A nanobody against a Bacillales transposase

This site on a Bacillales transposase poses a mixed chemical problem. Its helices expose methionine and isoleucine among charged and polar side chains, and an adjoining loop offers asparagines and backbone groups for hydrogen bonding. A binder has to cover the greasy surface while finding partners for the polar groups it takes out of water.

The target sequence: MKNHVYQNGRLIQTNKKFSALKQKQKEWITNELRQRYISAINHPHVKLNPKKRDQILDEVYDLIEGKEIWIPYGEVKRHYFSKIPSFIRKNKKMMQEEIKGES

The starting nanobody: DVQLVESGGGLVQAGGSLRLSCAASGFTFSRYPMYWGRQAPGKGREWVSGISADSEYIYYASSVKGRFTISRDNAKNTLYLQMNNLKPEDTALYYCATLIYGPFSDSDLRFYWGQGTQVTVSS

Modelled complex:
């Protein structure tokens, strides 16, 4: 079978894209990445250094494997990196909106 | 129940120093970022400083950078703000805050605030 291998007696798709995950799985993975990223930053303009950025990815990928969700590491990494600008914008918006309503 | 209680405010002469504390309870303090905000009379609230859960990332507003030092003691569930070289424009009600996952949604972060402690800097 094209684009598949056997691993531990299971047929696994080697080219599975992040977009092919179930919607709840995509949302859960994105939430785990976002929460860790935003909790690690403390300012609307801060971008995490590569070491901390990548540690978050590895922690979330361990959770993905623990739930036995098949997705290649590189697909999660690509999704995560594409989402980092949105995480930064969300944190900035949250902090700005929090003090805007206090005047 | 998230609870944040500030203390250490008071009246101080310009050029003086104060140390604020924020005692936290009702959540796992070591997992969440902490912040100081302030509100001067007749003005909106502003962010002063922030610190990440593990203290690796620290932020200061430009108006306090070099004069204020934020720190945390995760063993004591306490946030600190050391304020040096105080100026009359630092006069404000100072609040601590945290950003925690909301109890109703596993996807949303929410801010929680203390009641504040008053700092008054006389010229």
């Amino acid at each position: 079978m094209k684009n598949h291998v056997y691993q531990n007696g299971r047929l696994i798709q080697t080219n599975k894209k992040f977009s092919a995950l179930k919607q709840k799985q995509k949302e859960w993975i994105t939430n785990e990445l976002r929460q860790r990223y935003i909790s690690a930053i403390n300012h609307p303009h801060v971008k995490l250094n590569p070491k901390k950025r990548d540690q978050i990815l590895d922690e979330v990928y361990d959770l993905i494997e623990g739930k036995e969700i098949w997705i290649p590491y590189g697909e999660v990494k690509r999704h995560y990196f594409s989402k980092i600008p949105s995480f930064i914008r969300k944190n900035k918006k949250m902090m700005q909106e929090e003090i805007k309503g206090e005047s | 129940d998230v609870q944040l209680v500030e203390s250490g405010g008071g009246l101080v002469q310009a050029g003086g120093s104060l140390r604020l504390s924020c005692a936290a309870s009702g959540f796992t303090f070591s997992r969440y970022p902490m912040y100081w905000g302030r509100q001067a009379p007749g003005k909106g609230r502003e962010w002063v400083s922030g610190i990440s859960a593990d203290s690796e990332y620290i932020y200061y507003a430009s108006s306090v950078k070099g004069r204020f030092t934020i720190s945390r003691d995760n063993a004591k569930n306490t946030l600190y703000l050391q304020m040096n070289n105080l100026k009359p424009e630092d006069t404000a009600l100072y609040y601590c805050a945290t950003l925690i996952y909301g109890p109703f949604s596993d996807s949303d972060l929410r801010f929680y605030w203390g009641q504040g402690t008053q700092v008054t800097v006389s010229s």

All structures and outcomes here come from computation, and none from experiment. Residues are numbered sequentially along each chain, without an antibody numbering scheme.

In the starting model, the binder's Trp47 and Phe111 lie against the target helix bearing Met94, Met95 and Glu98. CDR2 follows the target loop around Asn42 and Asn49, and CDR3 also reaches target Gln35 and Ile38. Each variant mutates the working design, meaning the best binder so far, and is compared with it.

For the variant with glutamine in place of both Tyr57 and Ser107, predicted affinity holds steady. In CDR2, Tyr57 rests on target Val46 and Leu48 and hydrogen-bonds to Asn49. Glutamine gives these up but keeps the backbone bond to target Asn42 and settles against that residue, while the binder's Gly50 loses its own bond there. Gln107, in CDR3, finds no lasting partner. The contacts do not explain why the losses cost so little, and neither mutation is kept.

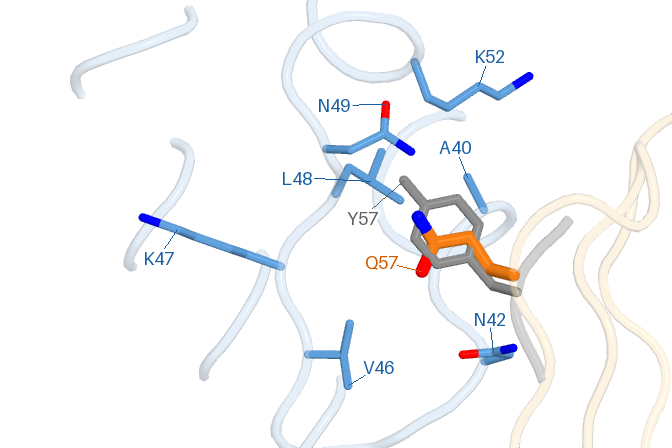
Glutamine in place of Tyr57 near target Asn42, Val46, Leu48 and Asn49, with the old side chain gray, the new one orange and target residues blue. Throughout, dashed lines are the polar contacts of just the one model drawn; the discussion ignores those that don't recur across predictions.

With glutamine in place of Ser52 and histidine in place of Tyr59, computed affinity is about the same. Ser52 only grazes the target, whereas the longer glutamine reaches the backbone of target Ala40 with a hydrogen bond. His59 keeps the tyrosine's contact with target His43 and adds a hydrogen bond, and the binder's Tyr35 gains one to the backbone of target Ile41. These bonds may merely repay the cost of displacing water. The working design is unchanged.

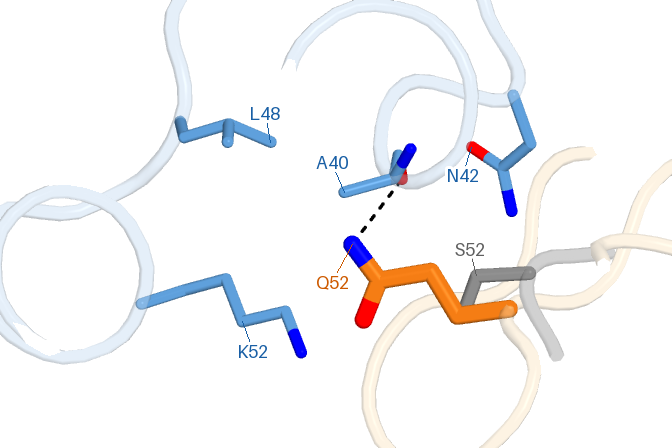
Glutamine in place of Ser52, beside target Ala40 and Asn42.

Putting proline in place of Ala53 and threonine in place of Ser107 renders the binder more potent in predicted binding. Ser107 brushes target Asn31 and Arg34, while Thr107 makes a backbone hydrogen bond to target Gln35. Pro53 sits lightly against target Ser39, as alanine does, and also against Ala40. Both new residues restrict backbone motion and may steady their loops, though their contributions cannot be separated. Both are carried forward.

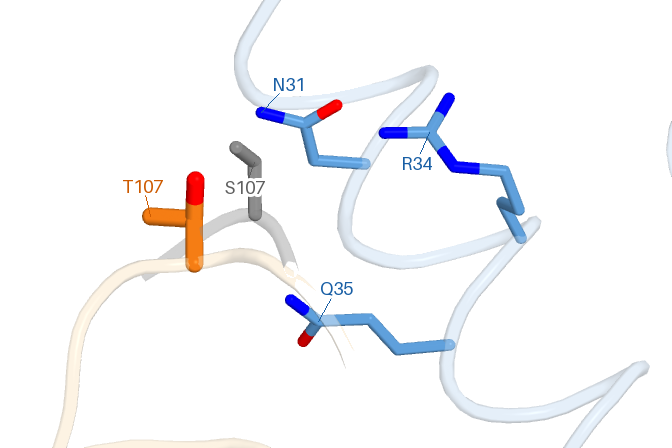
Threonine in place of Ser107, with target Asn31, Arg34 and Gln35.

Leucine in place of Ile58 and phenylalanine in place of Pro103 seem inconsequential for predicted binding. Either side chain at position 58 only skims target Asn42, and position 103 in CDR3 has no stable target contact before or after. The new aromatic ring apparently has no target surface to bury, and the pair is set aside.

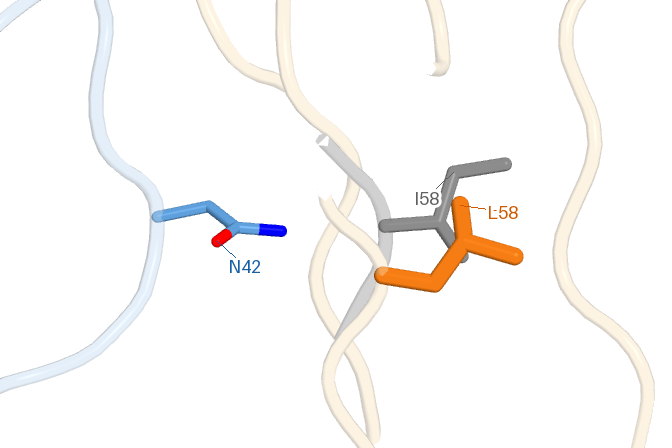
Leucine in place of Ile58, next to target Asn42.

For serine in place of Tyr57 with alanine in place of Gly102, modelled affinity stays level. Serine loses the tyrosine's contacts with target Leu48 and Asn49, but retains the backbone bond to target Asn42 and adds a side-chain bond to it, which may compensate. Position 102 does not engage the target in either form. Neither mutation is adopted.

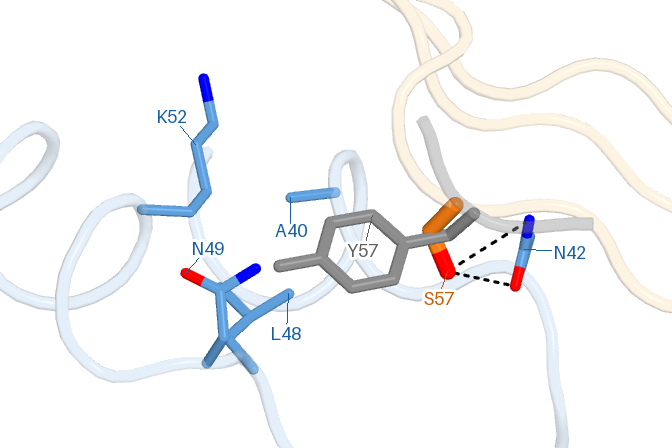
Serine in place of Tyr57, with target Asn42, Leu48 and Asn49.

After glutamine goes in place of Gly50 and asparagine in place of Phe111, predicted affinity is far lower. The variant has no reliable bound arrangement, so only the old contacts offer clues. Gly50 bonds through its backbone to target Asn42, where a side chain may not fit. Phe111 covers target Met94, Met95 and Glu98, and a small amide is a poor substitute for a ring against methionines. Either mutation could be responsible, and both are dropped.

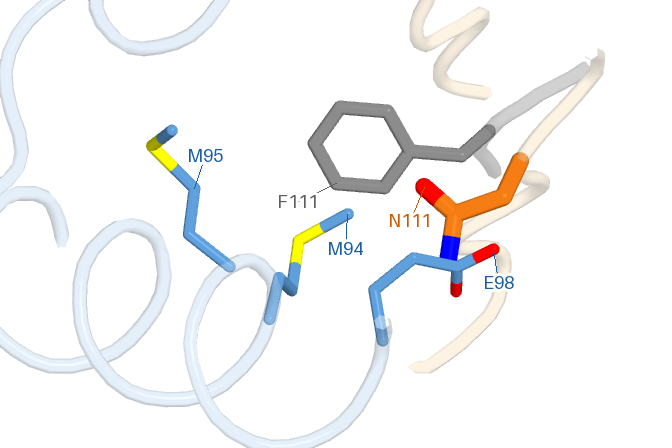
Asparagine in place of Phe111 by target Met94, Met95 and Glu98, with the variant laid onto the working design's pose.

Serine in place of Tyr101 and histidine in place of Asp108 leave the binder neither more nor less potent in the prediction. Tyr101 in CDR3 leans on target Gln35, and serine preserves that contact while adding a hydrogen bond, suggesting that the ring is dispensable. Asp108 has only glancing contact with target Gln35 and Lys90, and histidine has none that persists. The working design stands.

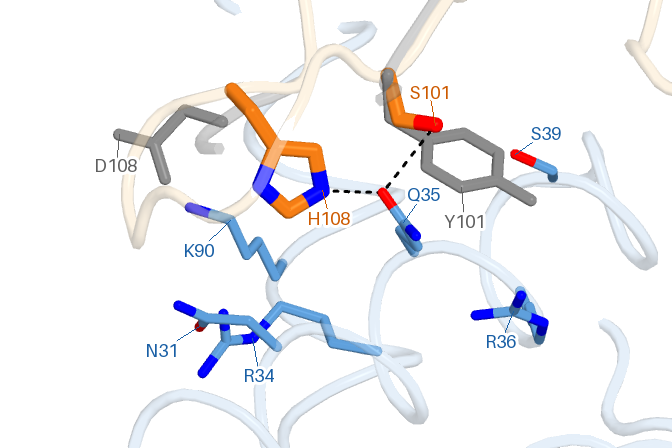
Serine in place of Tyr101 and histidine in place of Asp108, with target Arg34, Gln35 and Lys90.

It seems that leucine in place of Ile58, together with asparagine in place of Tyr101, is favorable to predicted binding. Asn101 exchanges the ring's packing against target Gln35 for a hydrogen bond, a natural pairing of two amides. Leu58 remains at the fringe of target Asn42, and the binder's Pro53 now rests on target Ala40. Since Leu58 also appears in an earlier neutral pair, asparagine is the likelier contributor, but no variant isolates it. Both join the working design.

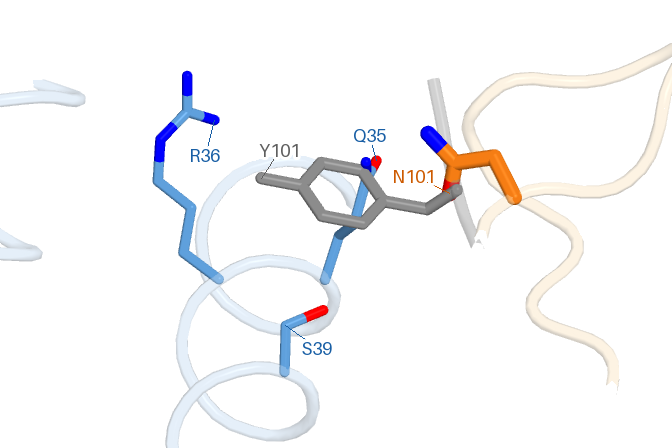
Asparagine in place of Tyr101, near target Gln35, Arg36 and Ser39.

For the variant with threonine in place of Glu56, glutamine in place of Tyr57 and arginine in place of Phe111, computed affinity declines sharply. In the working design, Glu56 and Tyr57 both hydrogen-bond to target Asn49, and Phe111 covers the target's methionines. The variant cannot be placed on the target with confidence and is discarded. Gln57 is tolerated in an earlier variant, so a charge on the methionine patch is a plausible cause, although disturbing both partners of target Asn49 could also matter.

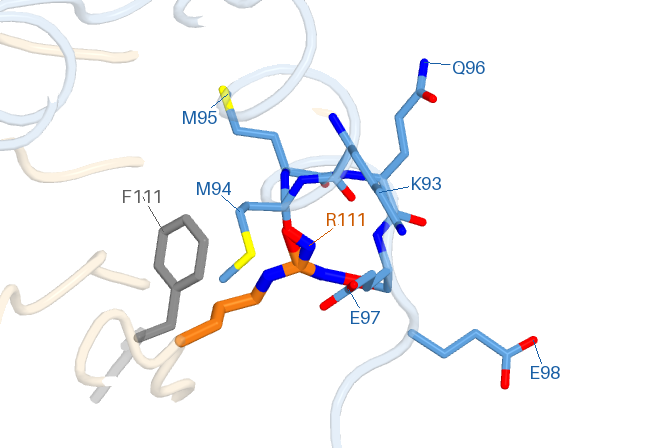
Arginine in place of Phe111, with target Met94, Met95 and Glu98.

With tyrosine in place of Ile51 and histidine in place of Ser52, expected affinity is much lower. Position 51 stays marginal to target Asn42. Histidine engages far more than serine, bonding to the backbone of target Ser39 and Ala40 and pressing on Asn42, and the binder's Asp54 gains packing against target Lys52. However, Pro53 loses its packing against target Ala40, and Tyr57 its bonds to target Asn49. The added bulk probably shifts CDR2, and the pair is not kept.

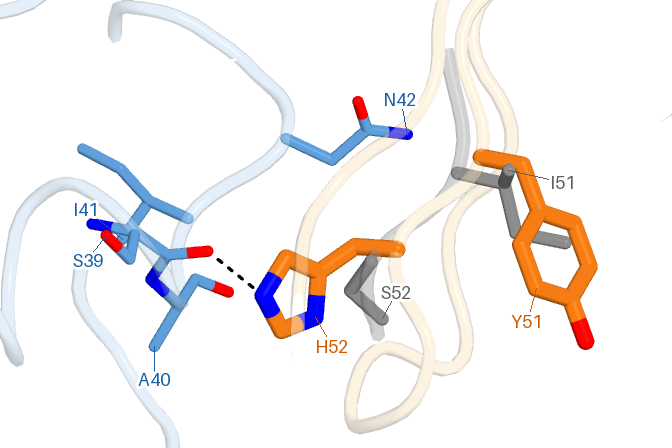
Histidine in place of Ser52 and tyrosine in place of Ile51, along target Ser39 to Asn42.

Serine in place of Tyr59 and leucine in place of Asn101 render the binder far less potent in modelled binding. No dependable complex emerges. Serine removes the ring that lies against target His43, and leucine cannot make asparagine's hydrogen bond to target Gln35. Because tyrosine also serves at position 101 without that bond, the lost ring at 59 may matter more. Both mutations are rejected.

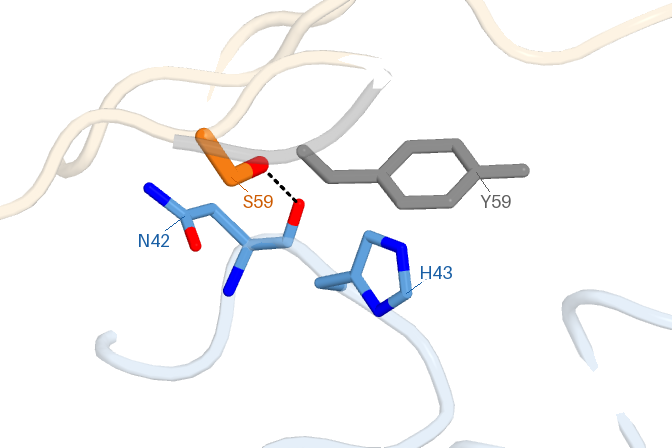
Serine in place of Tyr59, beside target Asn42 and His43.

Tyrosine in place of Ser52, threonine in place of Glu56 and serine in place of Tyr57 appear strongly unfavorable to predicted binding. The variant's position on the target is uncertain, so its new contacts are unknown. It puts a large ring where serine sits near target Ala40 and Asn42, and removes the side chains that hold target Val46, Leu48 and Asn49. Crowding and lost anchoring may both contribute, and none of the mutations is retained.

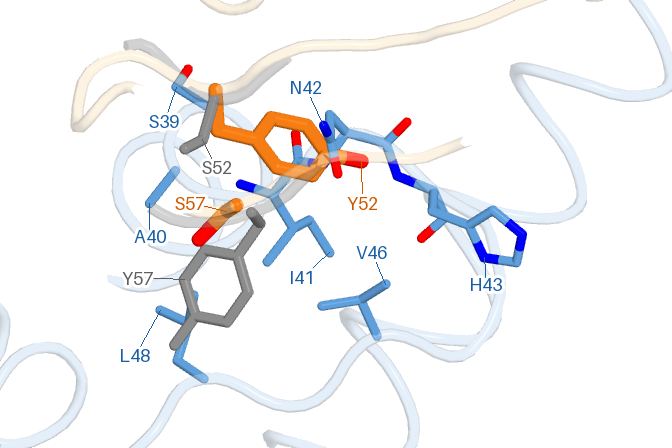
Serine in place of Tyr57 and tyrosine in place of Ser52 near target Ala40, Asn42 and Leu48, with the variant superimposed on the working design's pose.

For leucine in place of Ile51 with glutamate in place of Ser52, predicted affinity falls steeply. Leu51, like isoleucine, hardly meets the target. Glu52 reaches beyond serine to lie against target Ile41 and Asn42, with no salt bridge for its charge. The binder's Leu109 gains contact with target Met94, but Tyr57 loses its hold on target Leu48 and Asn49. A larger residue at 52 again seems to unsettle its neighbors, and the working design stays as it is.

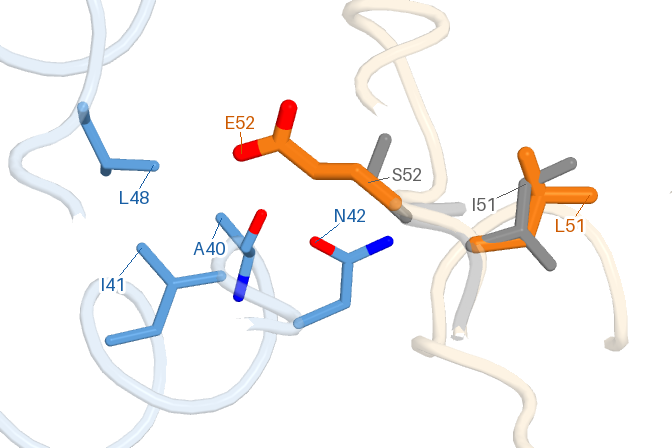
Glutamate in place of Ser52 and leucine in place of Ile51, with target Ala40, Ile41, Asn42 and Leu48.

After threonine goes in place of Arg31 and serine in place of Tyr57, computed affinity is lower. Position 31 in CDR1 loses a faint contact with target Ser39. Ser57 again bonds to target Asn42 while giving up Val46, Leu48 and Asn49, but this time Glu56 also loses its bond to target Asn49, and Pro53 its packing against target Ala40. Given the earlier neutral result with Ser57, either the working design now depends more on tyrosine or Arg31 matters more than its contact suggests. Both original residues stay.

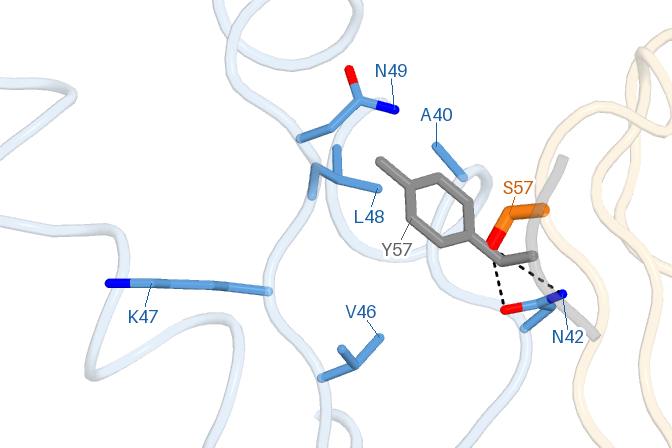
Serine in place of Tyr57, among target Asn42, Val46, Leu48 and Asn49.

Arginine in place of Ser52 and valine in place of Leu58 make the binder much less potent in the prediction. Val58 is as peripheral to target Asn42 as leucine. Arginine turns serine's light touch into packing against target Ala40 and Asn42, with a bond to the Ala40 backbone. Meanwhile the binder's Pro53, Glu56 and Tyr57 lose interactions with target Ala40, Asn49 and Leu48, respectively. The local gain apparently costs the fit of the wider loop, and the pair is dropped.

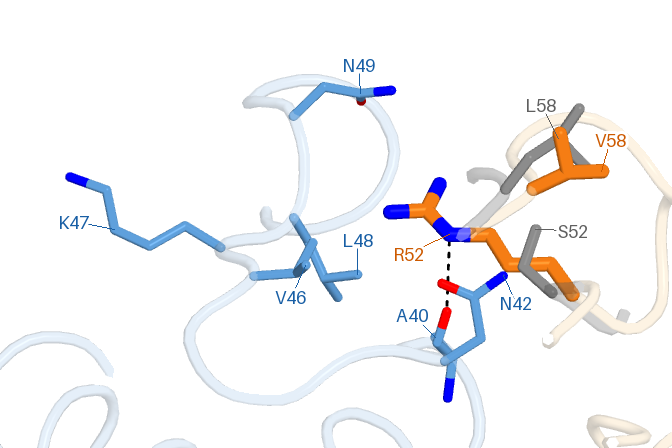
Arginine in place of Ser52 and valine in place of Leu58, with target Ala40, Asn42, Leu48 and Asn49.

It seems that alanine in place of Ile100, proline in place of Gly102 and phenylalanine in place of Pro103 are together favorable to predicted binding. None of these CDR3 positions holds a steady target contact before or after. Salt bridges appear elsewhere, from the binder's Asp108 to target Arg34 and Lys90, and from its Glu56 to target Lys52. Moving the proline and removing a flexible glycine may reshape CDR3 so that Asp108 reaches its partners, although no single mutation can be credited. All three are kept.

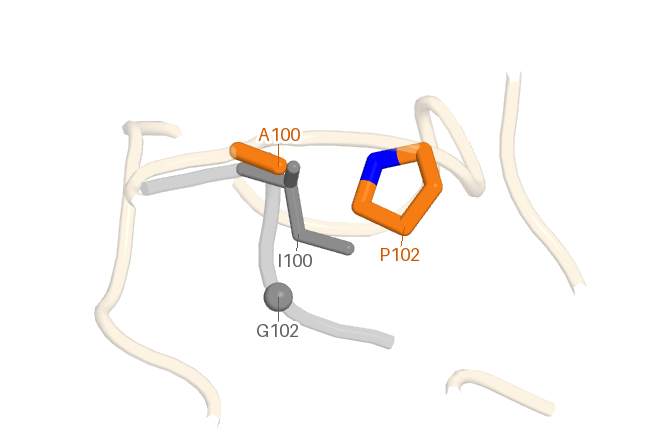
Alanine in place of Ile100 and proline in place of Gly102, with no target residue near enough to draw.

The resulting design is the best overall, with far better predicted binding than the start and a confidently modelled interface. It carries Pro53, Leu58, Ala100, Asn101, Pro102, Phe103 and Thr107.

The final sequence: DVQLVESGGGLVQAGGSLRLSCAASGFTFSRYPMYWGRQAPGKGREWVSGISPDSEYLYYASSVKGRFTISRDNAKNTLYLQMNNLKPEDTALYYCATLANPFFSDTDLRFYWGQGTQVTVSS

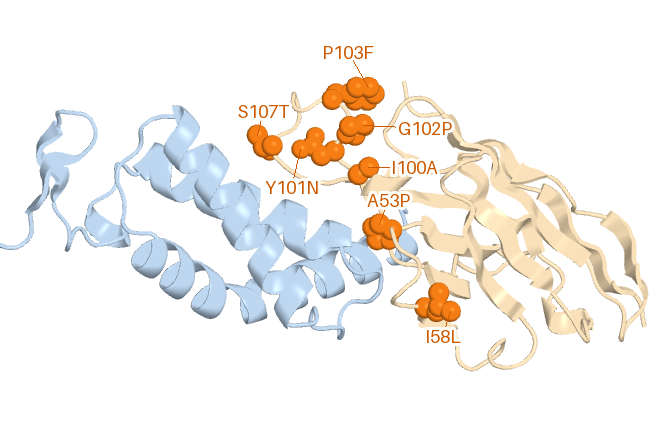
The whole final complex, with the target pale blue, the binder pale orange and side chains that differ from the start as orange spheres.

The predictions favor a binder that covers the target's Met94 and Met95 with aromatic and aliphatic side chains, here Tyr35, Trp47, Leu99 and Phe111, while Trp113 bonds to target Glu98. Along the target loop, they favor backbone bonds from Gly50 and position 57 to target Asn42, a ring at 59 against target His43, and acidic residues at 54 and 56 facing target Lys52. Pro53 fits against target Ser39 and Ala40. Tyr57 is replaceable in early variants but remains the safer choice over target Val46 and Leu48. In CDR3, the favored arrangement has Asn101 and the Thr107 backbone bonding to target Gln35, Leu109 against target Ile38, and Asp108 between target Arg34 and Lys90, probably helped by loop residues outside the interface.

The predictions argue against polar or charged replacements for Phe111 and against enlarging Gly50 or shrinking Tyr59, though all this evidence comes from combined mutations. They also favor keeping position 52 small. Glutamine is tolerated in the starting design, but every later variant with histidine, tyrosine, glutamate or arginine there has far weaker predicted binding, even when the new side chain makes contacts of its own.